# Side-chain recognition at a helical surface of an HxlR family regulator

The site on this HxlR family transcriptional regulator posed a problem of mixed chemistry. Its helices displayed nonpolar side chains next to charged ones, so a binder had to cover the former without stranding the latter away from water or a partner.

Target sequence: MEFVADCRLRMATDLFTHVWDPVVLAALTAGPQRRRALRVNIGGISDKSLTEALERLVGSGLVHRRSYAEAPPRVDYALTALGRTFADGPMRALADWVVQHGDDLIEAEEAP

Starting minibinder, 68 residues: SEDDEELRRLVEEAKKAELETQKRLIKEAMKLYRKIQREGKVTPASEHDKKEIMALFILYRRRRRAAR

Backbone model:
Amino acid sequence: MEFVADCRLRMATDLFTHVWDPVVLAALTAGPQRRRALRVNIGGISDKSLTEALERLVGSGLVHRRSYAEAPPRVDYALTALGRTFADGPMRALADWVVQHGDDLIEAEEAP
Amino acid sequence: SEDDEELRRLVEEAKKAELETQKRLIKEAMKLYRKIQREGKVTPASEHDKKEIMALFILYRRRRRAAR
Repeated sequence: MEFVADCRLRMATDLFTHVWDPVVLAALTAGPQRRRALRVNIGGISDKSLTEALERLVGSGLVHRRSYAEAPPRVDYALTALGRTFADGPMRALADWVVQHGDDLIEAEEAP
Repeated sequence: SEDDEELRRLVEEAKKAELETQKRLIKEAMKLYRKIQREGKVTPASEHDKKEIMALFILYRRRRRAAR
């Protein structure tokens, strides 16, 4: 188990190491978006953090960066098929749990 | 619906909020989503906002840990 799954399990859980990665993925479930739209829709993200998150997500194969030969060049970002399965599976399951129990977790963590 | 619009509003305000206000707004959003779900009124809009609540929850917890 350790040898076969380690690399891929680590890649999947690394998404949750970087706070902005699941945030960007969630935003892209609504459809493809240009960088400016993502920054506006996410709110509170710096340009640097957005760039780093997009680079990681493209590098891991969860997001496509798409370039259009226009003047000026147009770029948007979209979930890949793999990214969609991650959003609809593990992220959906996490979202379901969070809306049911997230406030309980917050309260438990703040208890003396 | 009115609840869908209020949920959207809570999420948008939480994105901009300072830490303690963000916590309150996230809790309110979770409670409102549970109400929508109990009433059988979940729509694509509220499903989208559920995912945004998850993202805000993750962000809030990181921000809180960094503030300690």

Each step made one or more substitutions in the current lead, the best design up to that point. All structures and changes in binding came from computation, not measurement.

## Step 1: Ile58Tyr

Ile58Tyr, in the binder's third helix, was predicted to be deleterious. Isoleucine had rested against target Val19 and Pro22. Tyrosine kept Pro22 and reached target Phe16, hydrogen bonding to its backbone, but left Val19. A compact aliphatic group probably fitted here better than a long polar ring.

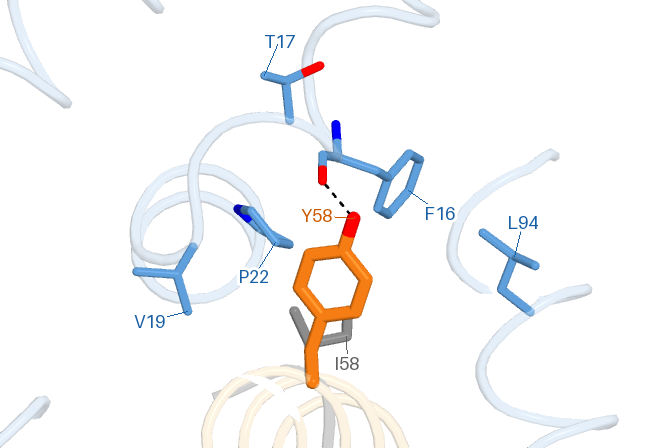
Ile58Tyr, with the old side chain in gray, the new in orange, and target residues including Phe16, Val19 and Pro22 in blue. Only one of the repeated predictions is pictured each time, with dashes for its possible hydrogen bonds; the discussion ignores those that don't recur across predictions.

## Step 2: Phe57Leu

The neighboring Phe57Leu was predicted to be neutral and was not retained. The ring had spanned target Val98, Gly102, Leu105 and Ile106, whereas leucine reached only Val98 and Ile106. That smaller nonpolar footprint apparently sufficed.

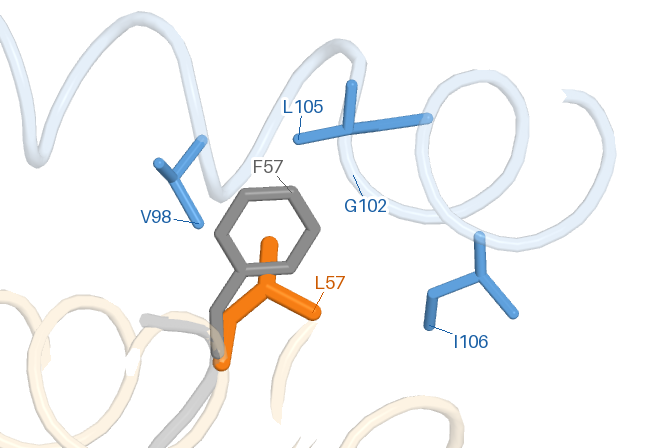
Phe57Leu beside target Val98, Gly102, Leu105 and Ile106.

## Step 3: Arg34Asn + Phe57Leu

Arg34Asn + Phe57Leu gave a poorer predicted binder. From the binder's second helix, Arg34 had engaged the target through a hydrogen bond to the Val99 backbone, contact with Gln100 and a salt bridge to Asp103. Asparagine only grazed Val99. Since Phe57Leu alone had been neutral, with the same leucine contacts, losing the arginine was the likelier cause.

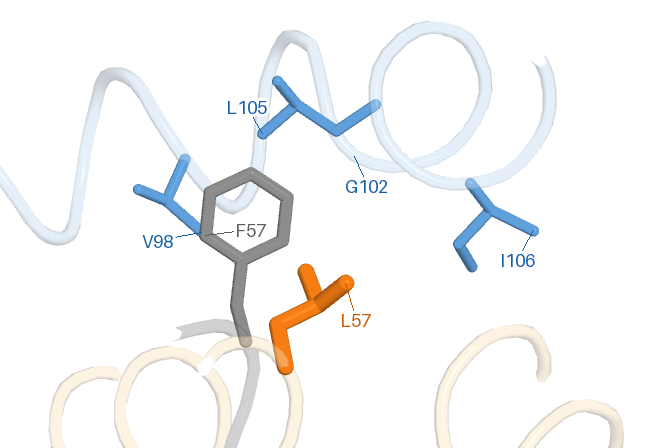
Phe57Leu, one of the pair, with target Val98, Gly102, Leu105 and Ile106.

## Step 4: Glu47Asp

Predicted binding was about the same with Glu47Asp, and the current lead stood. The third-helix glutamate had lacked a steady partner, while aspartate formed a salt bridge with target Arg92. Binder Lys51 also came close to that arginine, and their repulsion may have offset the gain.

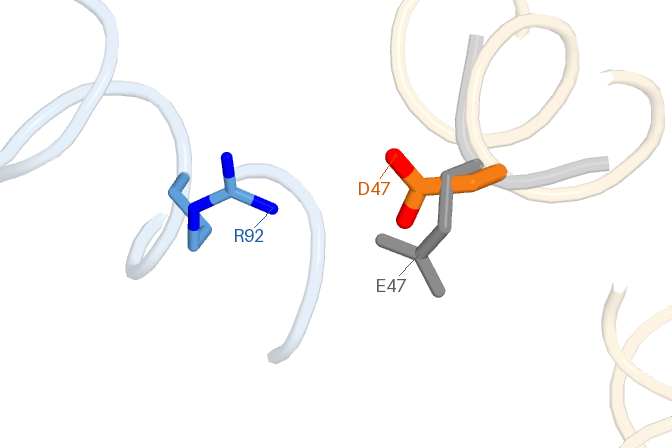
Glu47Asp near target Arg92.

## Step 5: Met54Leu + Phe57Leu

Met54Leu + Phe57Leu was neutral by the score and was set aside. At position 54, in the binder's third helix, leucine preserved contact with target Leu94 and Ala95 and exchanged Met91 for Val98. Binder Leu57 again covered less than the ring had. This nonpolar stretch seemed tolerant of modest changes in shape.

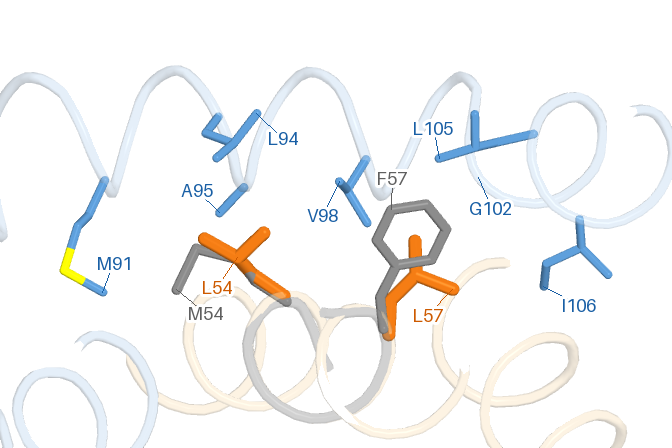
Met54Leu + Phe57Leu along target residues including Met91, Leu94, Ala95, Val98 and Ile106.

## Step 6: Lys50Arg + Arg68Val

With Lys50Arg + Arg68Val, the design was predicted to bind more weakly. Like the third-helix lysine it replaced, Arg50 paired with target Asp96 but sat near the positive target Arg92, and it no longer packed against Asp96. At the binder's terminus, valine gave up a marginal contact with target Glu109. These small differences did not clearly explain the result.

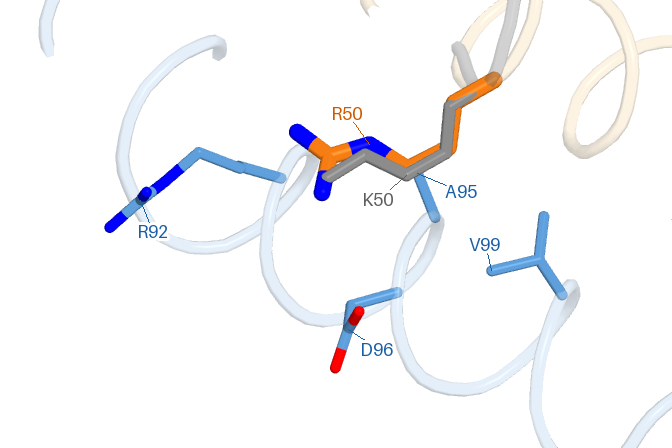
Lys50Arg among target Arg92, Ala95, Asp96 and Val99.

## Step 7: Arg34Asn + Arg64Pro

Arg34Asn + Arg64Pro was inferior by the score. Asparagine kept the hydrogen bond to the target Val99 backbone this time, but lost Gln100 and the Asp103 salt bridge. Binder Arg64 had only brushed target Glu109 and Glu110; proline made no steady contact and, lacking an amide hydrogen, may have destabilized the third helix. Either substitution could have contributed.

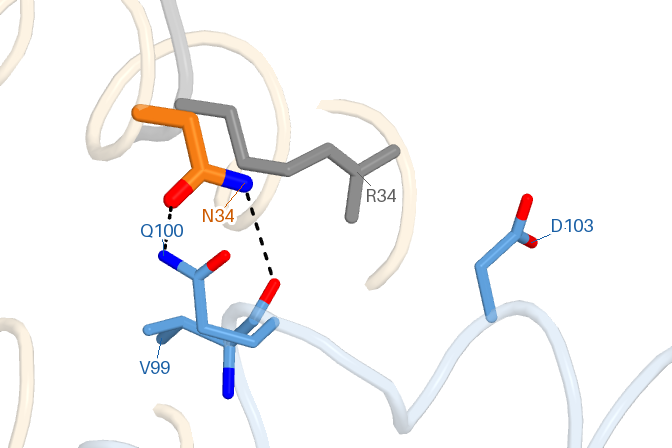
Arg34Asn opposite target Val99, Gln100 and Asp103.

## Step 8: Glu52Asp + Arg64Leu

Glu52Asp + Arg64Leu was predicted to be neutral and was not adopted. Neither acid at binder position 52 held a steady contact, and Leu64, like the arginine before it, merely skimmed target Glu109. These two third-helix side chains apparently had little to lose.

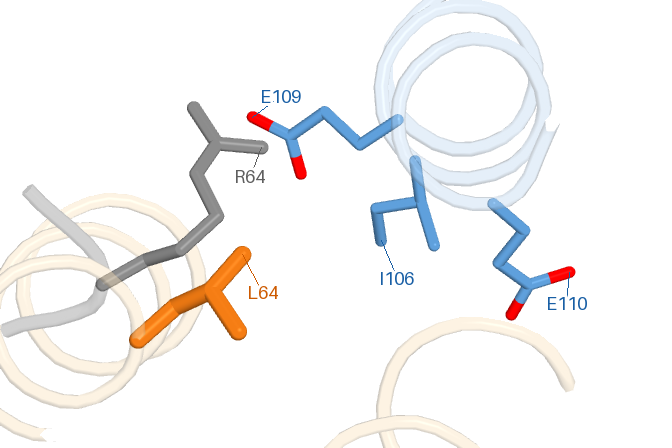
Arg64Leu near target Ile106, Glu109 and Glu110.

## Step 9: Met30Glu + Phe57Tyr

The prediction for Met30Glu + Phe57Tyr was deleterious, so the starting design remained the current lead. Met30, in the binder's second helix, had lain across target Val98, Val99, Gly102 and Asp103. Glutamate lost Val98 and brought a negative charge beside Asp103, while binder Tyr57 lost the ring's contact with target Gly102. Repulsion was a plausible cause, although neither substitution was tested alone.

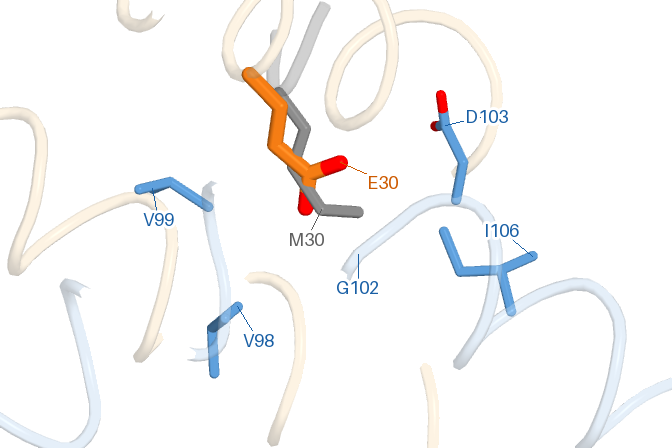
Met30Glu against target Val98, Val99, Gly102, Asp103 and Ile106.

## Step 10: Glu52Gln

Glu52Gln was predicted to be beneficial, and the variant became the current lead. Where glutamate had found no steady partner, glutamine hydrogen bonded to the backbone of target Ala26. An amide can donate to a backbone carbonyl and a carboxylate cannot, which could also explain why aspartate had made no contact. Nearby, binder His48 gained contact with target Ala30.

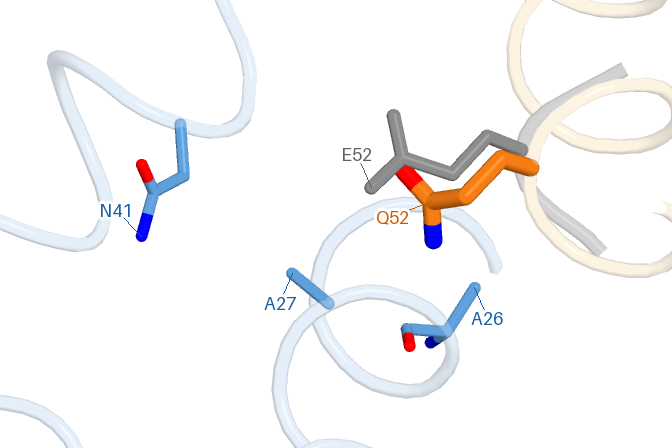
Glu52Gln beside target Ala26, Ala27 and Asn41.

## Step 11: Tyr33Phe

Tyr33Phe was level with the current lead by the score and was not kept. Either ring, projecting from the binder's second helix, leaned on target Val99, suggesting that the hydroxyl contributed little.

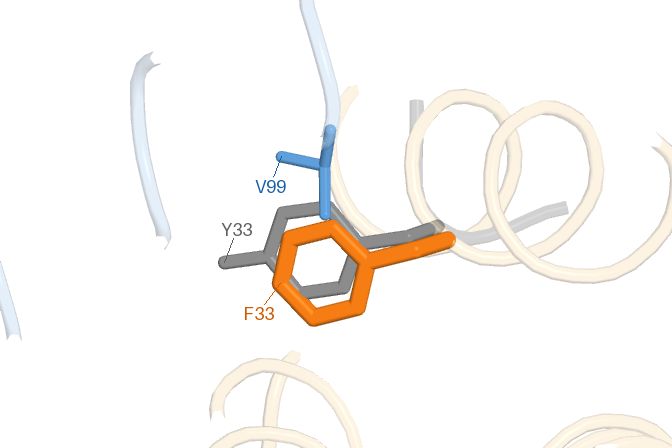
Tyr33Phe next to target Val99.

## Step 12: Lys50Leu + Met54Leu

Lys50Leu + Met54Leu produced a better predicted binder, and both substitutions were carried forward. Leu50 gave up the salt bridge to target Asp96, but removed a positive charge from beside target Arg92 and settled against Arg92, Ala95 and Val99. Binder Glu47 now paired with that arginine, and binder Gln37 hydrogen bonded to the aspartate. Binder Leu54 kept target Leu94 and Ala95 but lost Met91.

Because Met54Leu had earlier belonged to a neutral pair, relief of repulsion at position 50 was a reasonable interpretation, though Lys50Leu was never isolated.

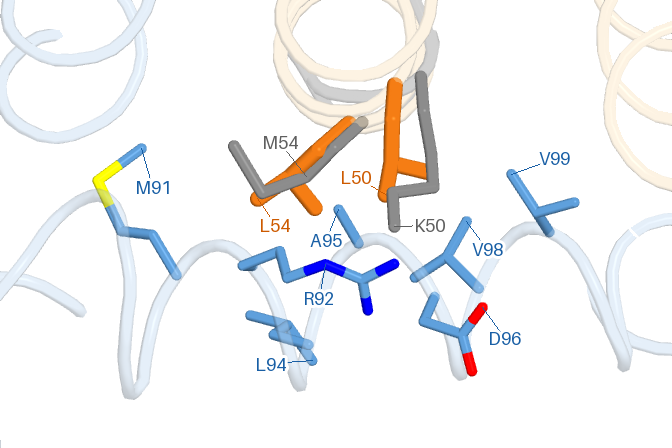
Lys50Leu + Met54Leu with target residues including Met91, Arg92, Leu94, Ala95, Asp96 and Val99.

## Step 13: Lys15Arg

In the binder's first helix, Lys15Arg was predicted to be neutral and was dropped. Lysine had hydrogen bonded to the backbone of target Asn41, whereas arginine made only glancing contact with Asn41 and Ile42. That bond was probably worth little.

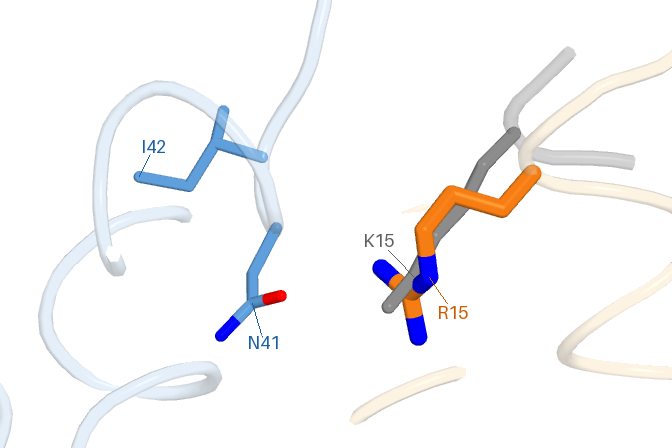
Lys15Arg near target Asn41 and Ile42.

## Step 14: Lys51Tyr

The Lys51Tyr variant was predicted to bind more tightly and became the current lead. The third-helix lysine had touched target Thr29, Ala87 and Arg92 and formed a salt bridge with Asp88. Tyrosine lost that bridge but kept the other contacts, added target Ala26 and Met91, and hydrogen bonded to the Ala87 backbone. A broad ring lodged between two target helices apparently outweighed the ion pair.

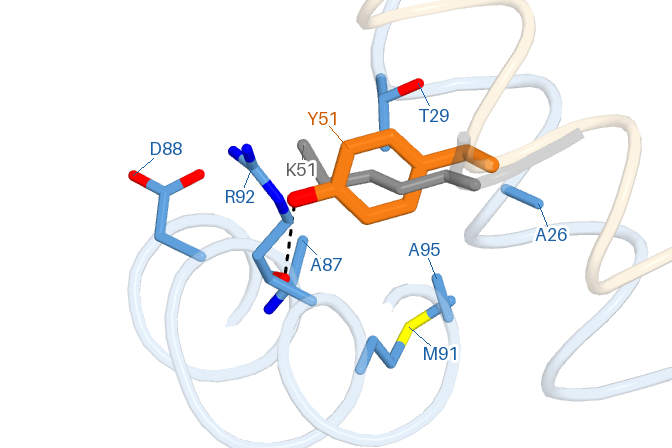
Lys51Tyr among target residues including Ala26, Thr29, Ala87, Asp88, Met91 and Arg92.

## Step 15: Tyr51Asn

Tyr51Asn was inferior by the score, so tyrosine stayed. Asparagine touched target Ala26 and Thr29 and hydrogen bonded to the latter, but no longer reached Ala87, Met91 or Arg92. This supported the inference that spanning both helices mattered more than simply offering a hydrogen bond.

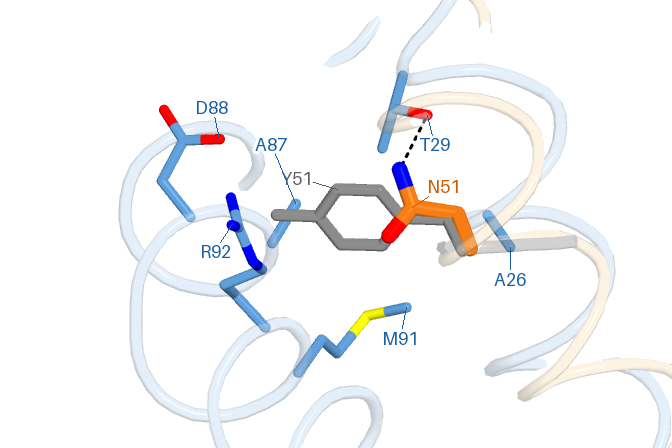
Tyr51Asn with target Ala26, Thr29, Ala87, Asp88, Met91 and Arg92.

## Step 16: Lys23Val + Leu59Val

Lys23Val + Leu59Val was predicted to be neutral, leaving the current lead unchanged. In the binder's second helix, Val23 retained target Ile106 but lost the salt bridge to Glu110. In its third, Val59 retained target Trp20 but lost the target's own Val23. The lost contacts appeared dispensable in this combination.

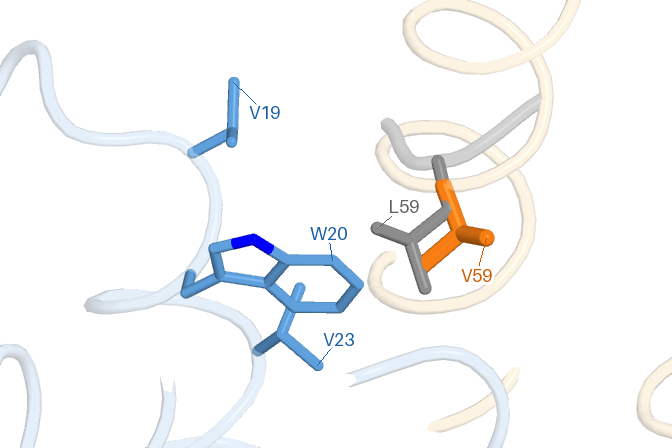
Leu59Val beside target Val19, Trp20 and Val23.

## The final design

The best design, reached in step 14, carried Lys50Leu + Lys51Tyr + Glu52Gln + Met54Leu and was a far better predicted binder than the starting one.

Final sequence: SEDDEELRRLVEEAKKAELETQKRLIKEAMKLYRKIQREGKVTPASEHDLYQILALFILYRRRRRAAR

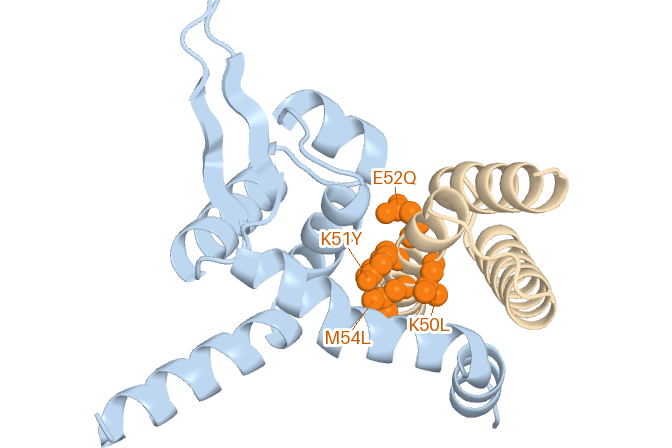
The final complex, with the target pale blue, the binder pale orange, and side chains that differ from the start as orange spheres.

## What the target asked of a binder

The predictions favored a nonpolar core. Binder Met30, Tyr33, Ile53, Leu54 and Phe57 covered the target from Leu94 to Ile106, while binder Ala55, Ile58 and Leu59 covered the patch around target Val19 and Trp20. Conservative nonpolar exchanges were tolerated at binder positions 33, 54, 57 and 59.

The predicted gains clustered in the binder's third helix: tyrosine at 51 to span two target helices, an amide donor at 52 for the target Ala26 backbone, and leucine at 50 beside target Arg92, introduced together with leucine at 54. Arginine at binder position 34, paired with target Asp103, appeared worth keeping, although several other salt bridges were expendable.

The predictions disfavored tyrosine at binder position 58 and a short polar residue at 51. Less certainly, because the evidence came from paired substitutions, they argued against an acid at 30, asparagine at 34, a positive charge at 50 and proline within the third helix.